Sequence variants of a minibinder against the TLR6 TIR domain

The target is the TIR domain of human Toll-like receptor 6: LQFHAFISYSEHDSAWVKSELVPYLEKEDIQICLHERNFVPGKSIVENIINCIEKSYKSIFVLSPNFVQSEWCHYELYFAHHNLFHEGSNNLILILLEPIPQNSIPNKYHKLKALMTQRTYLQWPKEKSKRGLFWANIRAAF

The starting binder is: SPPPVLIPFQGAALPYEGTSADAMAEVLDIMRRRRGDVTRIRRMAFAFMFGMVEGYHDRYPEDDPDLRREMRRLRREARALRREFRRIVRRRQ

Modelled complex:
């Protein structure tokens, strides 16, 4: 596999991803598939995305109310396959960037509700003093 | 000409040249070319792309009845091929 992970996130969370998450991972020599850097010119975006995912050992999801509102409808099928196929696997890293109110999750998003209840996620801490532990836990997932 | 299909990925809306049916057909074509080397990760990558294209189509359905019919056909083919890939992976277990 060419990459340790790919990252999925809402555009509304891109500032945090690009200023905090990506720099940390790259500093730790963790190879991340990013469309800005790793897409092959001349290949369609469909093929580039497929290659990015299949060449990545782990999936990182940055969860937030923004992610639920703008992105989740596209991922329900992916997570249905992931849960059935990789049950008990360490291939999925969930970062809770901001709390997601339980009542904000549409009832039709059954896999999201299951994911939030069945998987351990890493919450971005409000307190700066706890961020070292957050990053240690991120690093340990690799 | 219709506006481009926008595939959300990593905080961006990536423009696809073509219709949602064209995008679905491309996913199927790639999947068929890789039939000889089916893995769990490859199945997940295809499921990701099918979810993206189907989600876009459901949100922004085609006005052209020929394109709507083509998309229904392609979705049936995608389901059949996903079942075939699932059987291949299960036999390796």
């Amino acid at each position: 596999l060419q990459f340790h992970a790919f990252i999925s996130y809402s555009e509304h969370d891109s500032a945090w991803v690009k200023s905090e998450l990506v720099p940390y991972l790259e500093k730790e020599d963790i190879q991340i598939c990013l469309h800005e850097r790793n897409f092959v010119p001349g290949k369609s975006i469909v093929e580039n995305i497929i290659n990015c995912i299949e060449k990545s050992y782990k999936s990182i999801f940055v969860l937030s109310p923004n992610f639920v509102q703008s992105e989740w409808c596209h991922y329900e099928l992916y997570f249905a396959h992931h849960n059935l196929f990789h049950e008990g696997s360490n291939n999925l890293i969930l970062i809770l960037l901001e709390p997601i109110p339980q009542n904000s999750i549409p009832n039709k998003y059954h896999k999201l509700k299951a994911l939030m209840t069945q998987r351990t996620y890493l919450q971005w801490p409000k307190e700066k003093s706890k961020r070292g532990l957050f990053w240690a836990n991120i690093r340990a997932a690799f | 000409s219709p506006p481009p299909v926008l595939i959300p990925f990593q905080g961006a809306a990536l423009p696809y040249e073509g219709t949602s049916a064209d995008a679905m057909a491309e996913v199927l074509d790639i999947m068929r070319r890789r039939r000889g080397d089916v893995t769990r990760i490859r199945r997940m990558a295809f499921a990701f792309m099918f979810g993206m294209v189907e989600g876009y189509h459901d949100r922004y359905p085609e006005d052209d009845p020929d394109l709507r019919r083509e998309m229904r056909r392609l979705r049936r083919e995608a389901r059949a091929l996903r079942r075939e890939f699932r059987r291949i992976v299960r036999r390796r277990q």

All structures and outcomes here are computed, and none is measured.

1. Is the effect of Q10G/M49L/I88L on affinity positive, negative or null? In the starting template, Gln10 hydrogen-bonds to the target backbone at Ile7, Cys33 and His35, Met49 meets target Val46, Ile49 and Ile50, and Ile88 has no lasting contact. The predicted effect is negative. Leu49 keeps the same partners, but Gly10 retains only a backbone bond to target Tyr9, so losing the glutamine side chain is the likeliest cause.

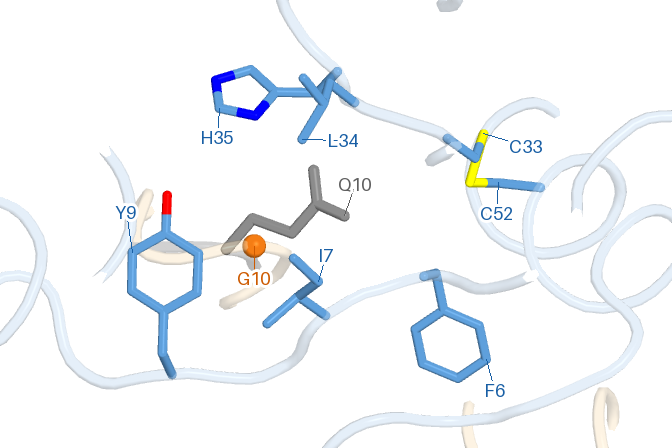
Q10G beside target Ile7, Tyr9, Cys33 and His35, with the old side chain gray, the new residue orange and target residues blue. Each close-up shows one of several predicted models, with close polar atoms joined by dashes; some don't hold up in repeat predictions, and the text doesn't count them.

2. Is E26W a gain, a loss or neutral? Binder Glu26 hydrogen-bonds to target Ser44 and touches Val46, close to the like-charged Glu47. It is a large predicted loss. The mutant cannot be placed reliably on the target, perhaps because a bulky ring cannot substitute for that polar contact.

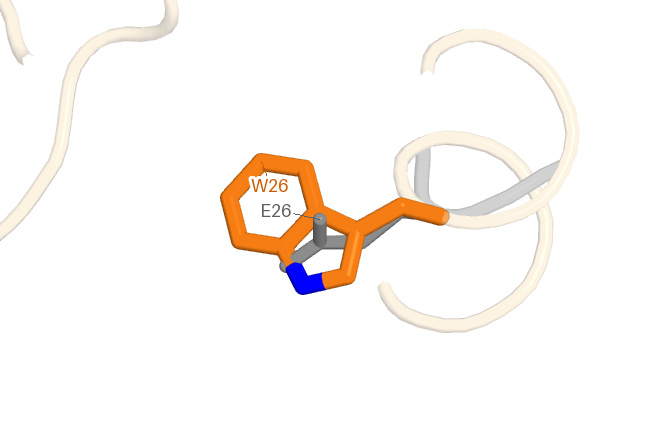
E26W, with the template overlaid on the mutant.

3. Would R34H outcompete the template, whose Arg34 forms salt bridges with target Glu47 and Glu54 and a hydrogen bond with Asn51? Plausibly not; they are modelled as evenly matched, and the template stays. His34 makes no lasting contact, but binder Arg33 takes over the Glu47 bridge, which may compensate.

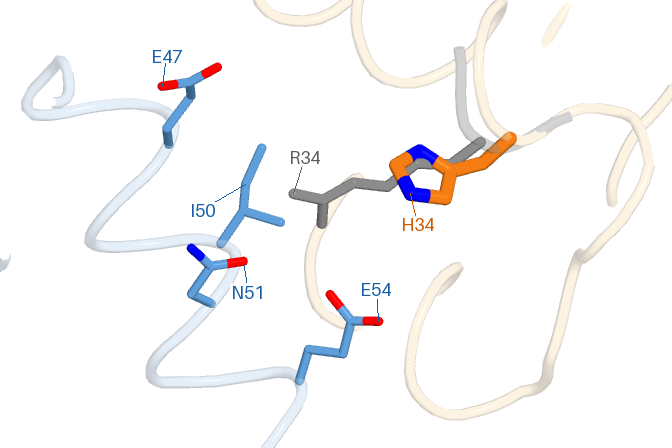
R34H with target Glu47, Asn51 and Glu54.

4. Does Q10L/R42Y/A45M weaken or strengthen binding? Binder Gln10 holds the target backbone, Arg42 pairs with target Glu54, and Ala45 rests against target Ile50 and Ile53. Predicted binding weakens sharply. No dependable arrangement emerges; lost hydrogen bonds at position 10 and crowding at 45 could both contribute.

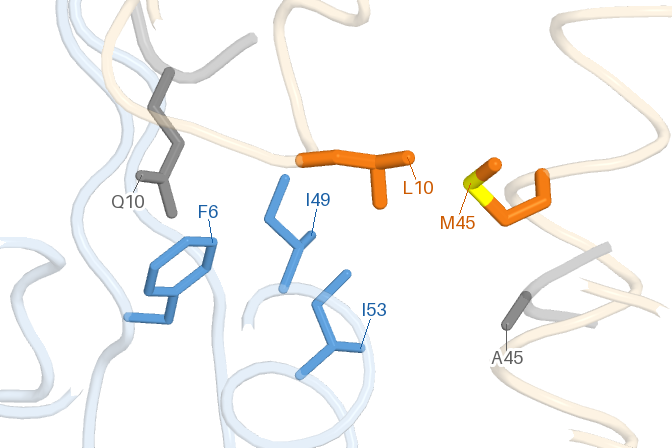
Q10L/A45M with target Phe6, Ile49 and Ile53, template overlaid.

5. Is F9M/G11W/R59F worth making? Binder Phe9 nestles among target Phe6, His35, Phe39, Ile49 and Cys52, Gly11 bonds backbone to backbone with target Tyr9, and Arg59 grazes target Ser70, Cys73 and His74. Probably not; binding is predicted to fall steeply. The complex becomes uncertain, possibly because an aromatic anchor is lost while tryptophan crowds a close-fitting loop.

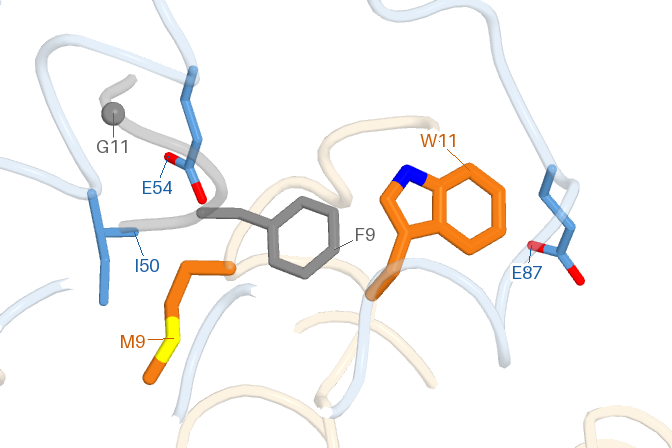
F9M/G11W with target Ile50, Glu54 and Glu87, template overlaid.

6. What effect does Q10W/Y16G/R34Y have on affinity? It replaces the binder's backbone-gripping Gln10, its salt-bridging Arg34, and Tyr16, which leans on target Val46. The computed effect is strongly negative, with no trustworthy binding geometry. Since histidine is tolerated at 34, suspicion falls more on the other two mutations, though none is tested alone.

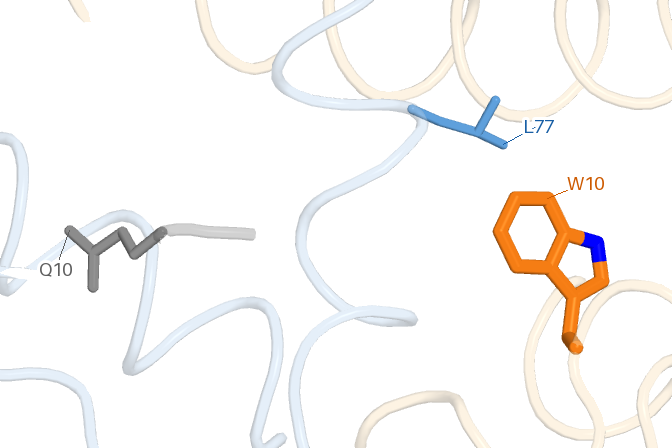
Q10W with target Leu77, template overlaid.

7. Does I7W/E54D count as a gain, a loss or neutral? Binder Ile7 skims target Ile45, Val46 and Ile49, and the binder's own Glu54 just reaches target Leu77. It is a predicted loss. Trp7 presses more closely on those three hydrophobic residues, but binder Tyr16 loses target Val46, and Asp54 has no steady partner. The large ring may displace existing packing.

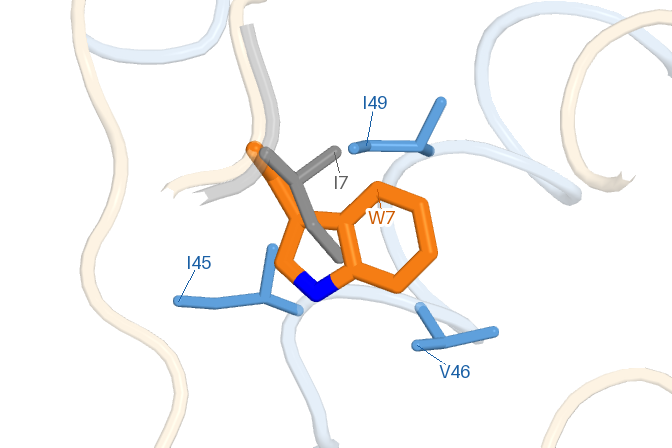
I7W with target Ile45, Val46 and Ile49.

8. Would I7L/P15E/F50L outcompete the template? Binder Ile7 skims the same patch, while Pro15 and Phe50 brush target Ile45 and Leu77, respectively. Yes, it is predicted to, and it becomes the template. All three new residues remain peripheral. Binder Phe48 gains target Phe6, while Met52 loses target His74 and Tyr75, so the contacts offer no clear explanation.

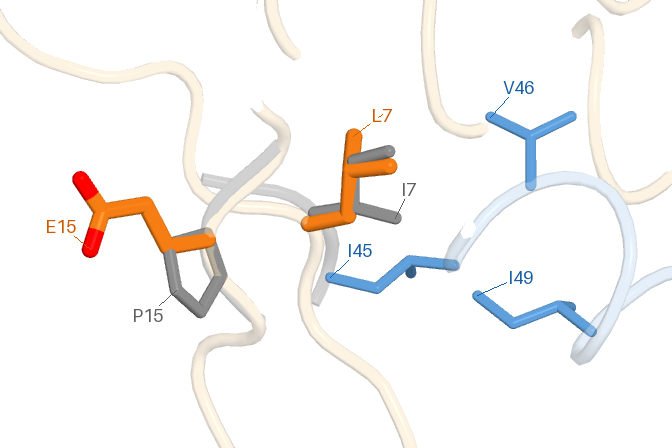
I7L/P15E with target Ile45, Val46 and Ile49.

9. Does R34Q/A45M strengthen or weaken binding? In this template, Arg34 engages target Asn51 and Glu54, and Ala45 sits against target Ile50 and Ile53. Modelled binding weakens greatly, leaving the binder's position unresolved. Arg34 has proved replaceable once, so methionine overfilling the space at 45 seems the likelier cause.

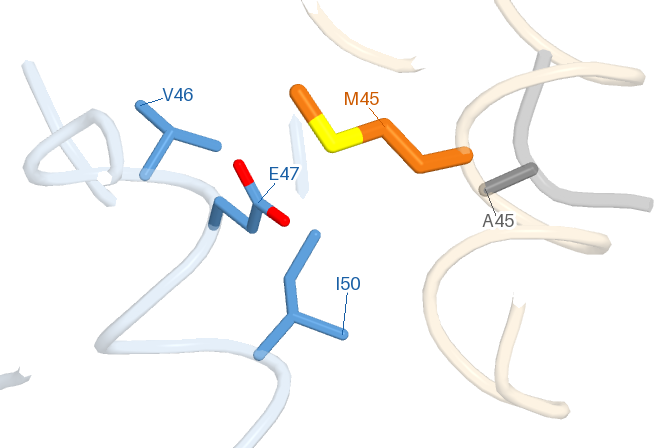
A45M with target Val46, Glu47 and Ile50, template overlaid.

10. Is R40T/M44L/A45M worthwhile? Binder Arg40 lightly touches target Glu87 and Asn91, Met44 lies on target Tyr78 and His82, and Ala45 faces the two target isoleucines. Probably not; a large drop in binding is expected, and no reliable complex is found. Every mutant carrying A45M fares this way, suggesting a tight site, although other mutations always accompany it.

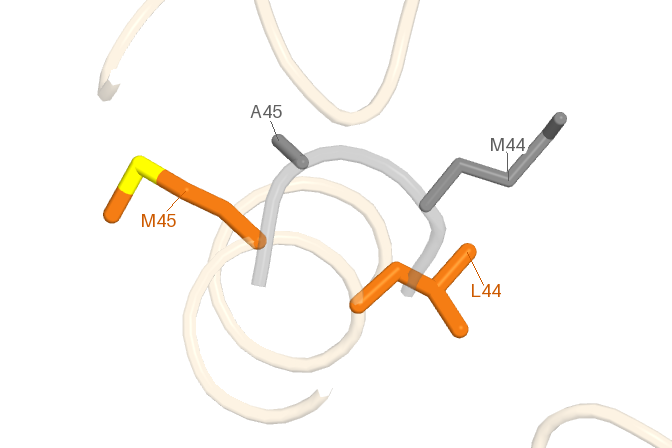
M44L/A45M, with the template overlaid on the mutant.

11. Is I41Q/R42L positive, negative or null for affinity? Binder Ile41 and Arg42 both contact target Glu54, the arginine adding a salt bridge. The prediction is positive, and this mutant becomes the template. Both new residues still touch Glu54, Gln41 reaches target Leu1, and binder Met52 gains target Ile49. The bridge appears dispensable, and glutamine may suit this polar edge, but neither mutation can be credited alone.

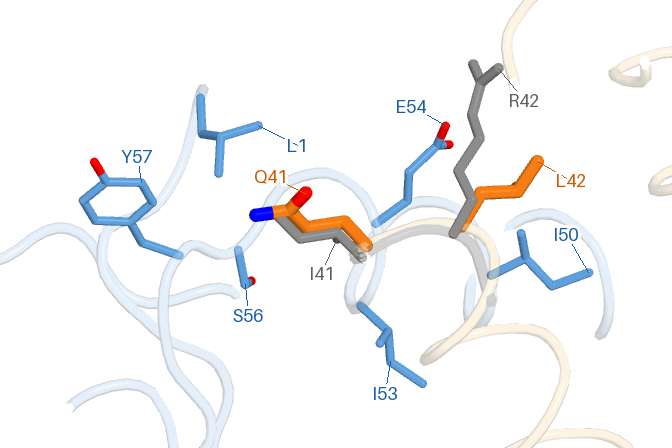
I41Q/R42L with target Leu1, Ile53, Glu54 and Ser56.

12. Is R43V/M44P a gain, a loss or neutral? Binder Arg43 rests on target Phe85, and Met44 on target Tyr78, His81 and His82. It is computed to be neutral, so the template stays. Val43 keeps Phe85, and Pro44 trades His81 for Phe85. New hydrogen bonds from binder Arg40 and Gln41 may balance packing lost by Ala45, Phe48 and Met52.

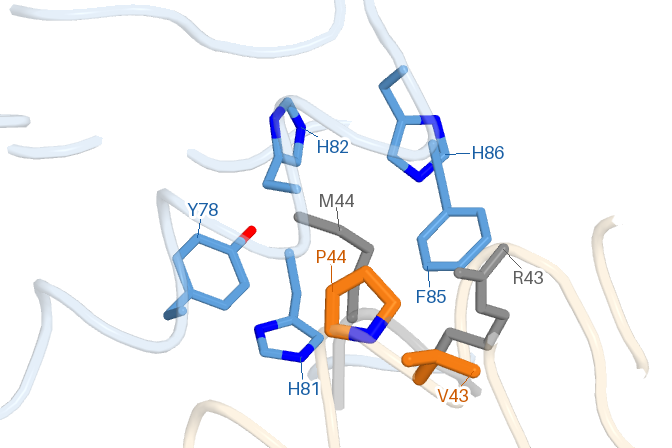
R43V/M44P with target Tyr78, His81, His82 and Phe85.

13. Would P8L outcompete the template, whose Pro8 touches target Glu71 and His74? Plausibly not; predicted binding is about equal, and the mutation is not kept. Leu8 meets the same two residues, suggesting that either nonpolar side chain serves.

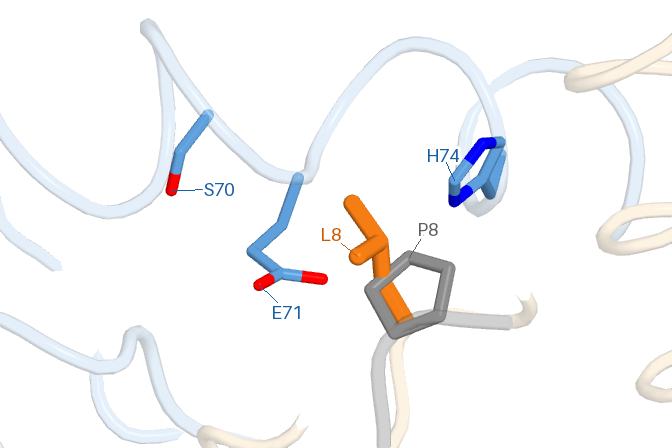
P8L with target Ser70, Glu71 and His74.

14. Does R43V alone, replacing the arginine that lies on target Phe85, weaken or strengthen binding? It strengthens predicted binding slightly and joins the template. Val43 keeps that contact, binder Arg40 bonds to the Phe85 backbone, Arg33 pairs with target Glu47, and Ala47 reaches target Leu77. A compact nonpolar group may suit the aromatic ring, a small benefit that M44P apparently offsets in the double mutant.

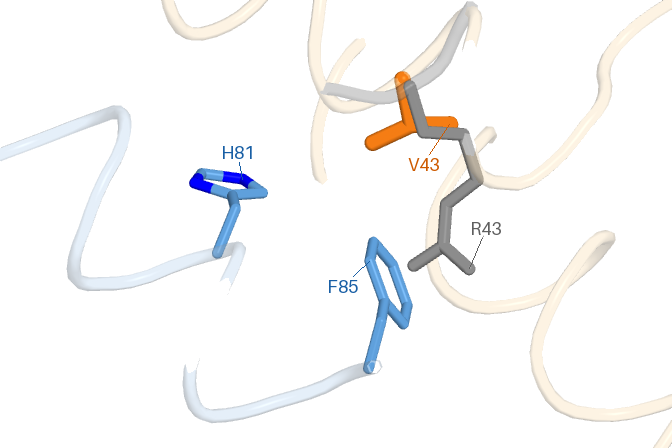
R43V with target His81 and Phe85.

15. Is Q10G/M44I/M49L worth adopting? Binder Gln10 holds the target backbone, Met44 spans target Tyr78, His81, His82 and Phe85, and Met49 covers target Val46, Ile49 and Ile50. Probably not; binding is predicted to fall. Ile44 and Leu49 keep those partners, and Ile44 adds target His86. Gly10 again gives up the side-chain hydrogen bonds, the most plausible cause.

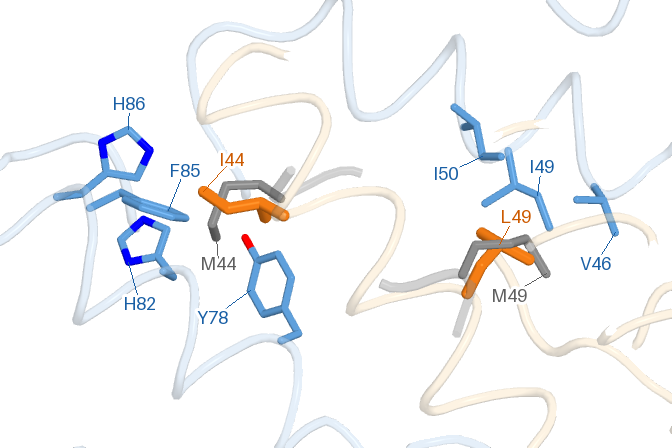
M44I/M49L with target Val46, Ile49, Ile50, Tyr78, His82 and Phe85.

The best design overall carries I7L/P15E/I41Q/R42L/R43V/F50L and is predicted to bind far better than the start: SPPPVLLPFQGAALEYEGTSADAMAEVLDIMRRRRGDVTRQLVMAFAFMLGMVEGYHDRYPEDDPDLRREMRRLRREARALRREFRRIVRRRQ

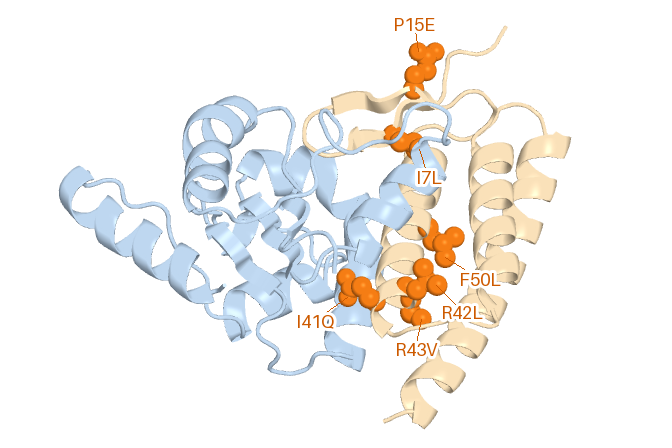
The final complex, with the target pale blue, the binder pale orange and side chains that differ from the start as orange spheres.

What does this target want from a binder? The predictions favor an aromatic Phe9 for hydrophobic packing, Gln10 to hydrogen-bond to the target backbone, and a small Gly11 beside target Tyr9. They also favor a nonpolar helix face, with binder Met44, Ala45, Phe48 and Met49 covering the target surface around Ile49, Ile50, Ile53 and Tyr78.

At the edges, they favor binder Glu26 bonded to target Ser44 and, slightly, a compact Val43 on target Phe85. Binder Gln41 and Leu42 are favored as a pair, the glutamine bonding to the backbone of target Ile53 and Ser56 in the final model. Binder positions 8 and 34 tolerate leucine and histidine, respectively.

The predictions argue against replacing Gln10 and against tryptophan at 26. Added bulk at binder positions 7, 11 and 45 also looks unfavorable, though that evidence, like the evidence for Gln10, comes only from combined mutations.